# Mutating a minibinder against a KTSC domain-containing protein

The starting design is a 94-residue minibinder that rests one strand and one helix against its target, a KTSC domain-containing protein from Alphaproteobacteria. All structures and binding outcomes here are predictions, with no measurements behind them.

Target sequence: MEARIDTKEKWRNTMDRYPVTSSNLAEVGYDPELETLEVQFKSGGVYQYFNVTAVMYERLMSADSLGRYFNKEIKGHYPEAKL

Starting binder: QLKKKGPEYIPIEDKNGNKFEIEIELEIEDDKIKRIDVDADPKVKEAAEEAVEKSEDEFVKAFLKAGIKSEKKAKRNAKELVKILKTLIRNIKQ

Here is the predicted structure of the unmutated complex.
């Protein structure tokens, strides 16, 4: 998990996302420089969540249920934008 | 209490004197920014980022006018908004 953080050299219009196992999330990406979490939902929408620290991102990716953790700790707790 | 704010327009001018606007939509709940949307011409991204940076004081005034309870909270929200808008403007696709 640490390797993705170390390999980011430049930001992009959208960040790289990777598939996750979840009932409601399809893909997740994170930009530690911008402190921005990007999520593609299985329903099709893509959203960014701002001011998400690297520690919070690691907690999300280490959670027993990524989808439940996201809904409980991130959704509604950080400013969001739909892309 | 949930508060919503409709579109705001920030005028910008590029190096050639062409005039454009940045459209910003916000949703605010419990004196915090909940959702942001920005629309701007991709050709003026750099000018739009600069215009957003220069608008921080106007954002403070707008937050107070929209009912944010304290100047301290309005200033915090304004700084946060500038940071978020710069990120979103950089993400705008042609």
């Amino acid at each position: 998990m640490e390797a993705r953080i170390d390999t980011k050299e430049k930001w992009r219009n959208t960040m790289d996302r990777y598939p996750v196992t979840s009932s409601n999330l399809a893909e997740v990406g994170y930009d530690p420089e911008l402190e921005t979490l990007e999520v593609q939902f299985k329903s099709g929408g893509v959203y960014q969540y701002f001011n998400v620290t690297a520690v919070m991102y690691e907690r999300l990716m280490s959670a027993d249920s990524l989808g439940r953790y996201f809904n409980k700790e991130i959704k509604g707790h950080y400013p969001e934008a739909k892309l | 209490q949930l508060k919503k704010k409709g579109p705001e327009y920030i005028p910008i001018e590029d190096k050639n004197g062409n005039k454009f606007e940045i459209e910003i939509e916000l949703e605010i709940e419990d004196d915090k920014i909940k959702r942001i949307d920005v629309d701007a011409d991709p050709k003026v991204k750099e000018a739009a980022e600069e215009a957003v940076e220069k608008s921080e004081d106007e954002f403070v005034k707008a937050f107070l006018k929209a009912g944010i309870k304290s100047e301290k909270k309005a200033k915090r929200n304004a700084k946060e908004l500038v940071k978020i808008l710069k990120t979103l403007i950089r993400n705008i696709k042609q």

On binder strand 4, Lys34 and Ile36 form backbone hydrogen bonds with target Glu80, while Arg35 makes a salt bridge to it. On binder helix 2, Ile84, Thr87 and Leu88 gather around target Phe50, with polar contacts on either side.

Each step mutates the parent, meaning the best design so far. Residues belong to the binder unless marked as the target's.

## Step 1: p.Glu80Asn/p.Ile84Trp

The binder's own Glu80 hydrogen-bonds to target Asn51, and Ile84 rests against target Phe50 and Pro79. Once these mutations are made, the binder is predicted to grip far more loosely than the parent. No reliable pose emerges. Tryptophan may be too bulky here, though the change at 80 could also contribute.

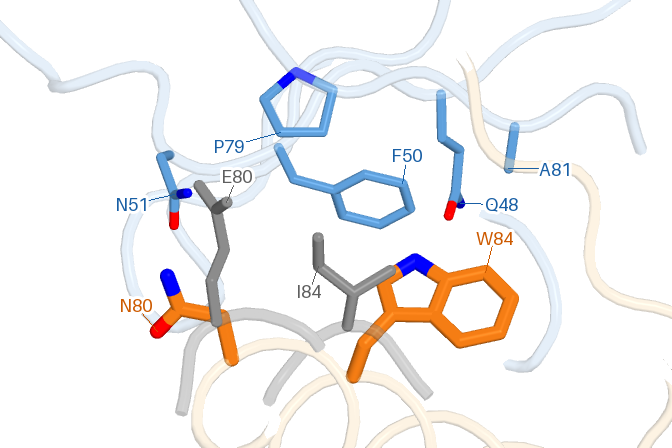
p.Glu80Asn/p.Ile84Trp overlaid on the parent's pose, with old side chains gray, new ones orange, and target residues including Phe50, Asn51 and Pro79 blue. These views use one predicted model apiece and draw its polar contacts as dashes; the text follows the consensus of the predictions, so the two can differ.

## Step 2: p.Ile36Lys/p.Ile92Leu

Ile36 pairs its backbone with target Glu80, and loop residue Ile92 grazes target Asn13. With both mutations introduced, the design becomes a much weaker binder in the prediction and cannot be placed with confidence. A plausible cause is that Lys36 brings a charge to the edge of a hydrophobic patch.

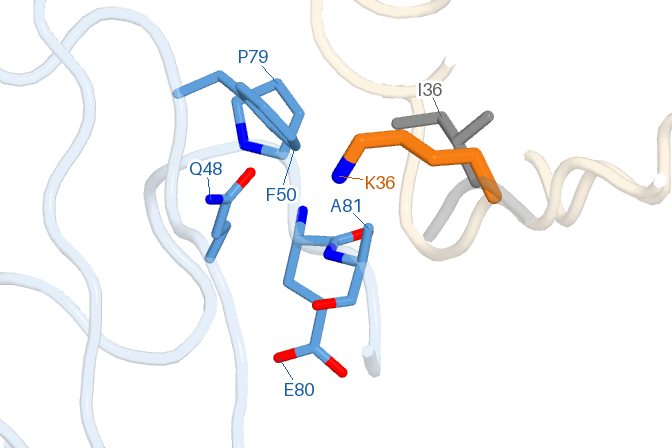
p.Ile36Lys overlaid on the parent's pose, near target Phe50, Pro79, Glu80 and Ala81.

## Step 3: p.Lys34Arg/p.Leu88Glu

Lys34 bonds to the backbone of target Glu80, while Leu88 covers target Phe50 and Ala81. Once the pair is introduced, the modelled interaction weakens sharply, leaving no dependable pose. Lysine to arginine is conservative, so the likelier cost is burying a carboxylate against nonpolar residues.

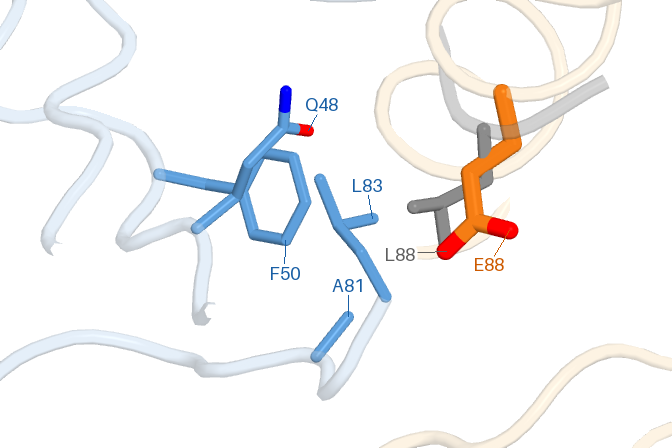
p.Leu88Glu overlaid on the parent's pose, near target Phe50 and Ala81.

## Step 4: p.Lys83Arg/p.Arg90Glu

In helix 2, Lys83 forms a salt bridge with target Glu35, and Arg90 brushes target Asn13 and Leu34. The prediction flags a possible affinity loss. The pose is uncertain, so contacts cannot show whether the larger cation or the charge reversal is responsible.

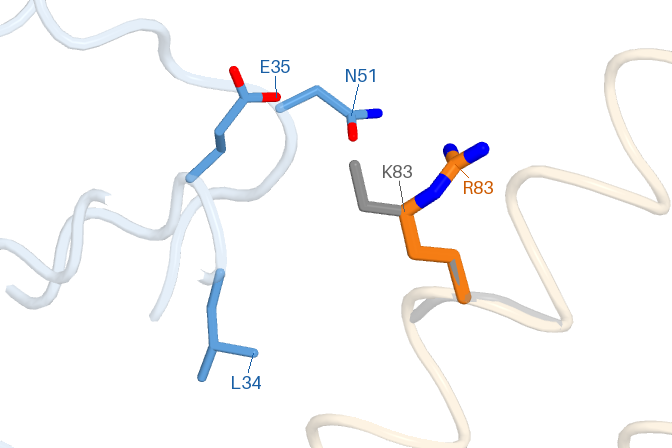
p.Lys83Arg overlaid on the parent's pose, near target Leu34, Glu35 and Asn51.

## Step 5: p.Lys19Pro/p.Asn91Gln

Lys19, in strand 3, has no lasting target contact. Asn91, at the end of helix 2, touches target Asn13 and hydrogen-bonds to target Gln48. This variant is a keeper, predicted to bind better, and becomes the parent.

Gln91 retains the bond to target Gln48 and adds a backbone bond with target Asn13. Further backbone bonds join Leu88 to target Arg12 and Lys93 to target Trp11. The longer amide may let the binder's tail settle along this target loop, although a contribution from Pro19 cannot be excluded.

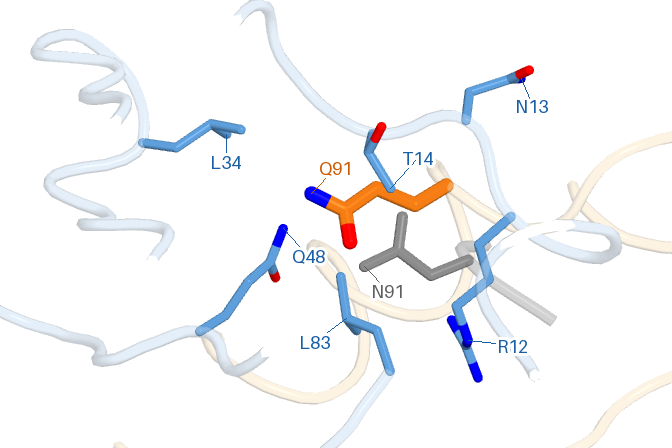
p.Asn91Gln with target Arg12, Asn13 and Gln48.

## Step 6: p.Lys34Leu/p.Arg35Glu

Both old residues engage target Glu80, Lys34 through its backbone and Arg35 through a salt bridge. After these mutations, the binder is expected to hold the target more loosely than the parent does. Leu34 keeps the backbone bond, but Glu35 puts one acid beside another, and the bonds to target Trp11 and Arg12 disappear. Charge repulsion is the likely problem.

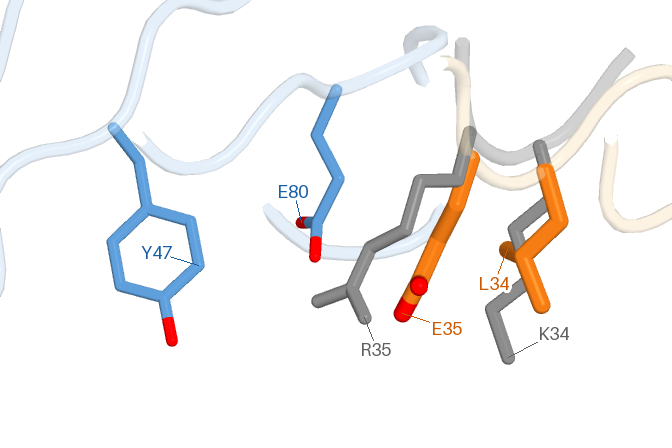
p.Lys34Leu/p.Arg35Glu with target Tyr47 and Glu80.

## Step 7: p.Ile36Phe/p.Ile84Val

Ile36 pairs with target Glu80, and Ile84 spans target Phe50 and Pro79. With these changes, the design becomes a weaker predicted binder. Phe36 now touches target Pro79, while Val84 reaches only target Phe50. The binder shifts, gaining contact with target Trp11 but losing it at target Arg12 and Ala81. Redistributing bulk seems to spoil the fit.

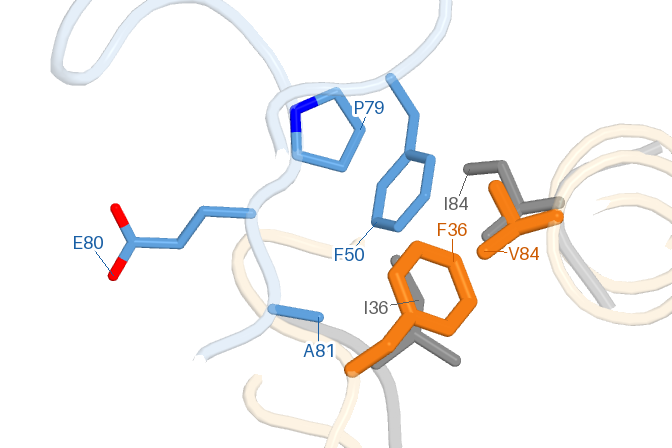
p.Ile36Phe/p.Ile84Val with target Phe50, Pro79, Glu80 and Ala81.

## Step 8: p.Arg35Tyr/p.Ile92Val

Arg35 pairs its charge with target Glu80, and Ile92 skims target Trp11, Arg12 and Asn13. Once both are replaced, the computed interaction weakens. Tyr35 lies against target Glu80 and Ala81, and Val92 meets target Trp11. That packing apparently cannot repay the loss of the salt bridge and of Leu88's bond to target Arg12.

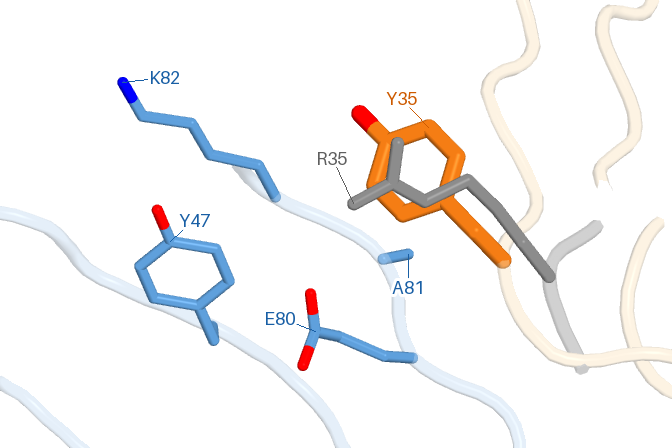
p.Arg35Tyr with target Tyr47, Glu80, Ala81 and Lys82.

## Step 9: p.Ile36Lys/p.Gln91Asn

Ile36 hydrogen-bonds to target Glu80, and Gln91 to target Asn13 and Gln48. The computed flag is a possible large loss of affinity, and no trustworthy pose results. Asn91 is compatible with docking in the starting design, so suspicion falls mainly on Lys36, as in step 2.

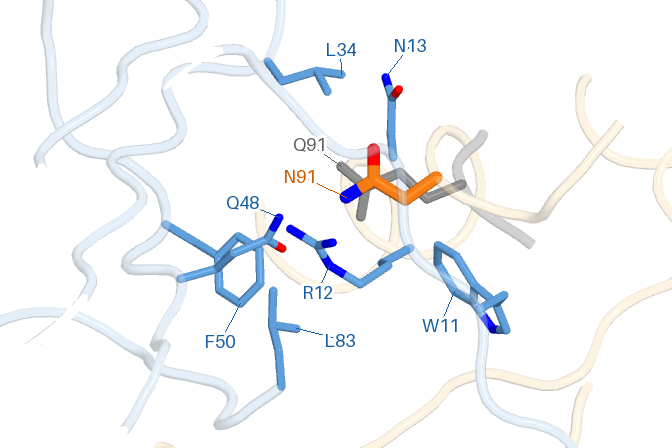
p.Gln91Asn with target Trp11, Arg12, Asn13 and Gln48.

## Step 10: p.Asp37Tyr/p.Ile84Leu

Asp37, on strand 4, makes a salt bridge with target Lys8, while Ile84 sits on target Phe50 and Pro79. This variant is one to drop, with far worse predicted binding. Leu84 keeps both contacts, but Tyr37 finds no stable partner, and the shifted binder loses its backbone bonds to target Arg12. Either the missing charge or leucine's different branching could be responsible.

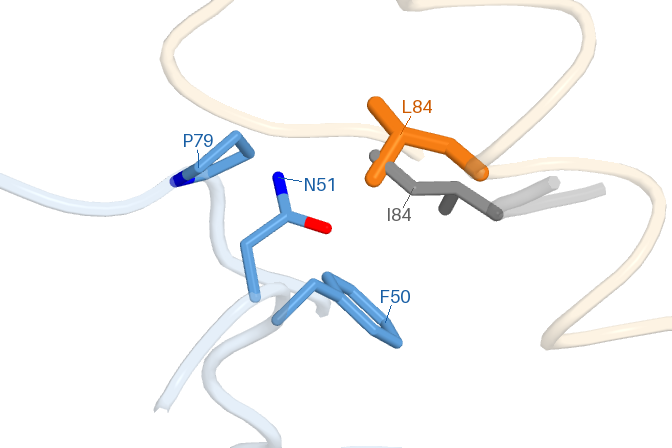
p.Ile84Leu with target Phe50, Asn51 and Pro79.

## Step 11: p.Lys34His/p.Ile92Leu

Lys34 pairs its backbone with target Glu80, and Ile92 makes only glancing contact with target Trp11 through Asn13. Once these mutations are made, the binder is predicted to grip far more tightly than the parent, and both carry forward.

His34 keeps the backbone bond, and Leu92 nestles against target Lys10 and Trp11. Target Lys10 also gains a salt bridge from Asp37 and a backbone bond from Val38. Some earlier bonds to target Arg12 and Asn13 go, and Lys45 comes near the like-charged target Arg12. Leucine may favor a better seating of this segment, though its effect is not separated from that of His34. Its presence here also points to Lys36 as the trouble in step 2.

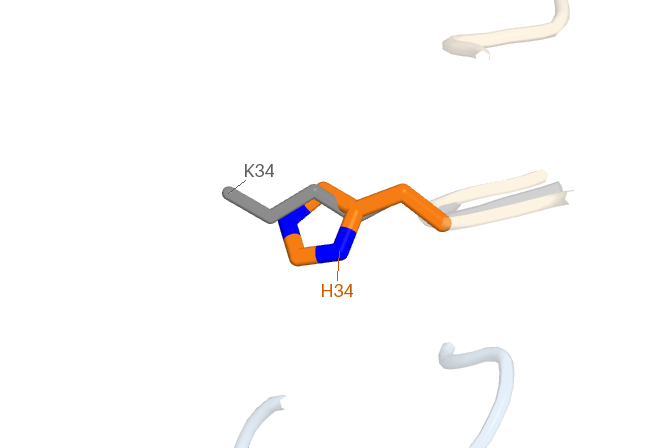
p.Lys34His, with no target residue near enough to draw.

## Step 12: p.Lys83Arg/p.Gln91Arg

Lys83 bonds to target Glu35 and Asn51. Gln91 now touches target Trp11 and Thr14 and hydrogen-bonds to target Arg12 and Gln48. With two arginines introduced, the design becomes a far weaker binder in the model.

Arg83 keeps the salt bridge to target Glu35, and Arg91 gains one to target Glu38. However, the old hydrogen bonds vanish, along with Lys93's backbone bond to target Lys10. One new ion pair seems a poor exchange for that network.

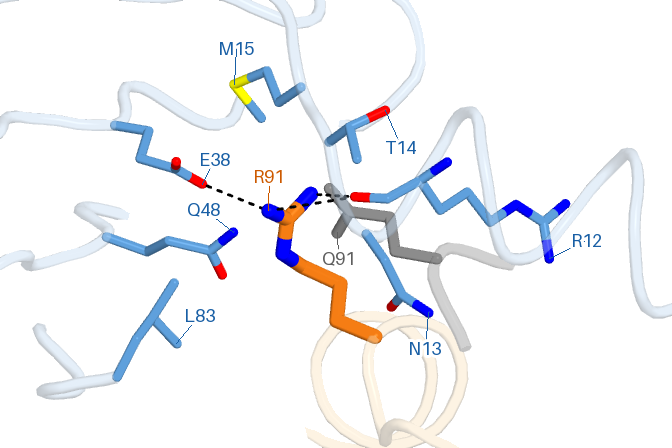
p.Gln91Arg with target Arg12, Thr14, Glu38 and Gln48.

## Step 13: p.Arg35Lys/p.Asp39Gln

Arg35 forms its salt bridge with target Glu80, and Asp39, further along the strand, just reaches target Lys10. Once these changes are introduced, the predicted interaction weakens. Gln39 stays marginal, and Lys35 touches target Glu80 without bridging to it. Arginine's reach and forked tip probably matter as well as its charge.

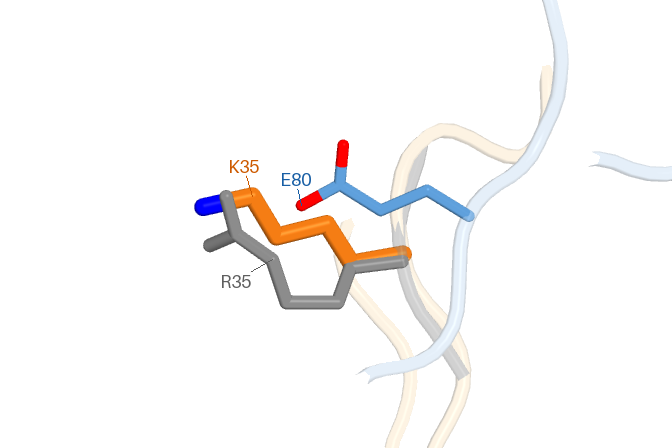
p.Arg35Lys with target Glu80.

## Step 14: p.Ile84Trp/p.Leu88Ile/p.Arg90Tyr

Ile84 contacts target Phe50 and Pro79, Leu88 contacts target Trp11, Phe50 and Ala81, and Arg90 has a backbone bond to target Arg12. The prediction flags a possible steep fall in affinity. As in step 1, a Trp84 variant has no convincing pose, which suggests crowding, although neither step tests it alone.

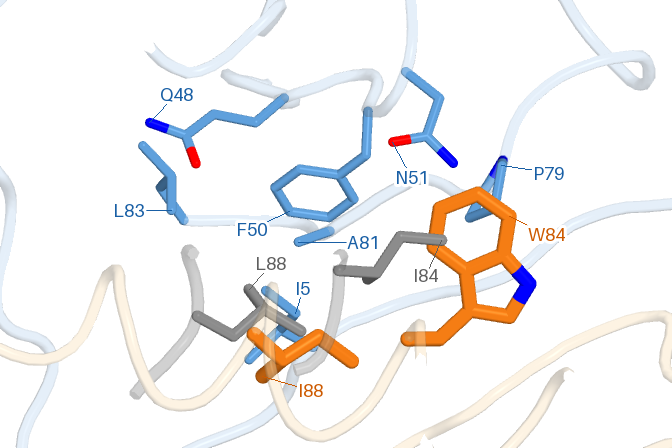
p.Ile84Trp/p.Leu88Ile with target Phe50, Pro79 and Ala81.

## Step 15: p.Arg35His/p.Ile84Leu/p.Leu92Phe

Arg35 engages target Glu80, Ile84 meets target Phe50 and Pro79, and Leu92 lies on target Lys10 and Trp11. This variant is a discard, computed to bind much worse. His35 lacks the salt bridge, Leu84 keeps its neighbors, and Phe92 retains only target Trp11. The pose moves, gaining contacts with target Asn13 but breaking Val38's bond to target Lys10. Several costs may be adding up.

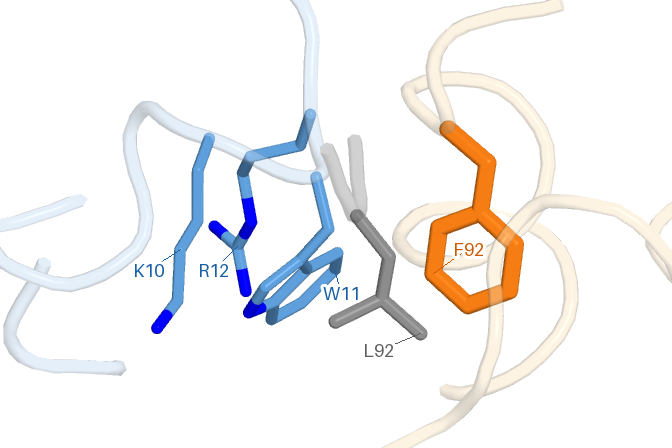
p.Leu92Phe with target Lys10, Trp11 and Arg12.

## Step 16: p.Ile84Arg/p.Gln91Glu

Ile84 covers target Phe50 and Pro79, while Gln91 links the loop around target Arg12 to target Gln48. Once both are mutated, the binder is expected to grip far more loosely than the parent. No pose is well supported. Arginine probably suits the nonpolar patch badly, and glutamate lacks glutamine's side-chain hydrogen-bond donor.

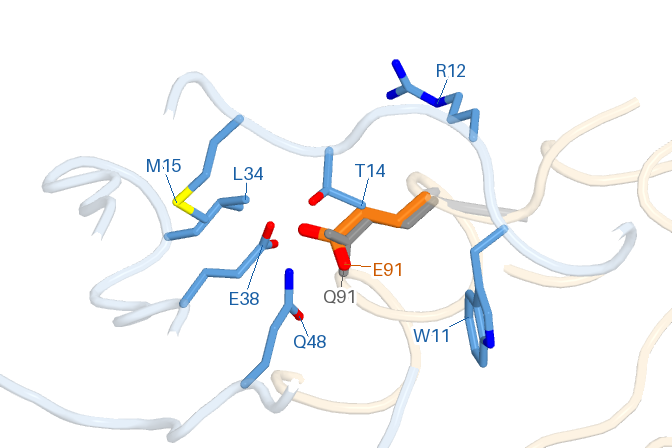
p.Gln91Glu overlaid on the parent's pose, near target Trp11, Arg12, Glu38 and Gln48.

## Step 17: p.Thr87Val/p.Leu88Ala

Thr87 lies against target Leu34 and Phe50, and Leu88 against target Trp11, Phe50 and Ala81. With these mutations, the design becomes a much weaker predicted binder. Val87 keeps both partners, but Ala88 reaches only target Trp11. The binder shifts, and Asp37 and Val38 release target Lys10. The space vacated by leucine is the likeliest cause.

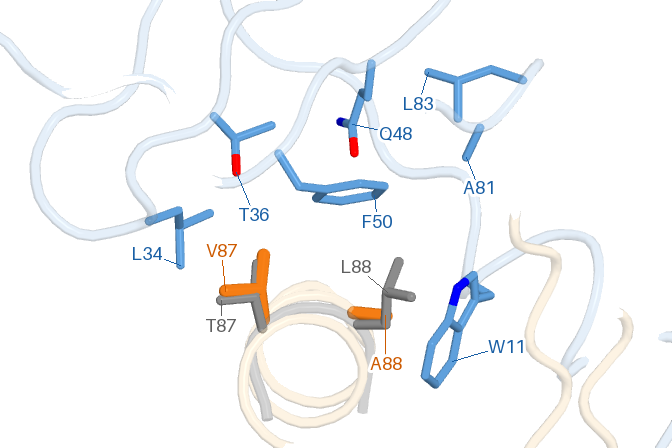
p.Thr87Val/p.Leu88Ala with target Trp11, Leu34, Phe50 and Ala81.

## Step 18: p.Glu29Lys/p.Glu58Lys/p.Thr87Ile

Glu29 in strand 3 and Glu58 in helix 1 have no persistent target contacts, while Thr87 touches target Leu34 and Phe50. Once all three mutations are introduced, the modelled interaction strengthens, and this variant becomes the parent.

Ile87 has the same partners as threonine, and neither lysine engages the target. A larger, fully nonpolar side chain plausibly covers the patch better, but the change in overall charge may also matter.

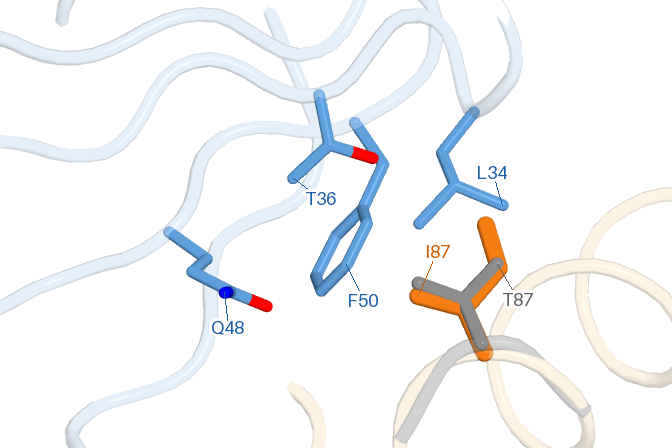
p.Thr87Ile with target Leu34, Thr36, Gln48 and Phe50.

## Step 19: p.Ile87Val/p.Gln91Asn

Ile87 rests on target Leu34 and Phe50, and Gln91 contacts target Trp11, Arg12, Thr14 and Gln48. The computed flag is a possible major affinity loss, so the parent stands. Each side chain loses one carbon, and of these contacts only the hydrogen bond to target Gln48 disappears. Asparagine seems too short to make it in this arrangement, and valine may pack less fully.

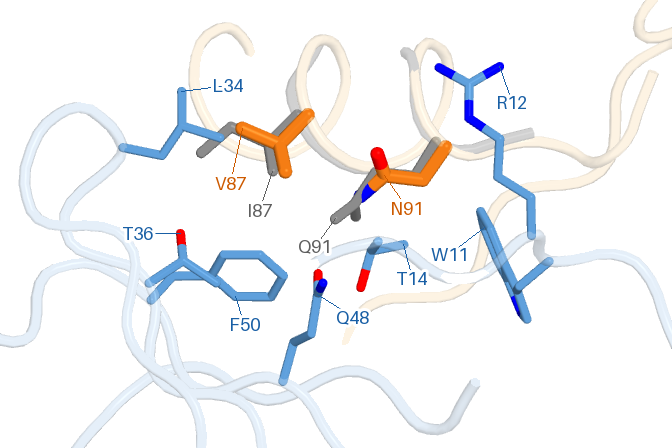
p.Ile87Val/p.Gln91Asn with target Trp11, Leu34, Gln48 and Phe50.

## The resulting design

The best design comes from step 18 and is predicted to bind far better than the start. It carries p.Lys19Pro/p.Glu29Lys/p.Lys34His/p.Glu58Lys/p.Thr87Ile/p.Asn91Gln/p.Ile92Leu.

Final binder: QLKKKGPEYIPIEDKNGNPFEIEIELEIKDDKIHRIDVDADPKVKEAAEEAVEKSEDKFVKAFLKAGIKSEKKAKRNAKELVKILKILIRQLKQ

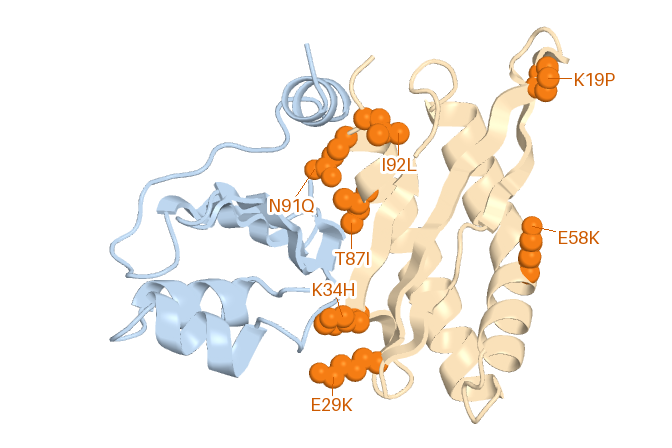
The whole final complex, with the target pale blue, the binder pale orange and side chains that differ from the start as orange spheres.

## What this target wants

Because the mutations come in groups, preferences at single positions are inferences. The predictions favor an aliphatic helix face over target Phe50: Ile84 toward target Pro79, Ile87 toward target Leu34, and Leu88 toward target Trp11 and Ala81. Beside it, Glu80 and Lys83 supply polar contacts to target Asn51 and Glu35.

On strand 4, they favor backbone pairing from positions 34 and 36 to target Glu80, with isoleucine at 36 and arginine at 35 for the salt bridge. Histidine is accepted at 34, and an acid at 37 suits the nearby target lysines. At the helix end, they favor Gln91, which reaches target Gln48 while its backbone holds the target loop, followed by Leu92 against target Lys10 and Trp11.

The predictions argue against charges at 36, 84, 88 or 91, reshaping Ile84, shrinking Leu88, replacing Arg35 and putting arginine at 83. Even conservative swaps deserve caution at these positions, where side-chain length and branching appear to count alongside chemistry.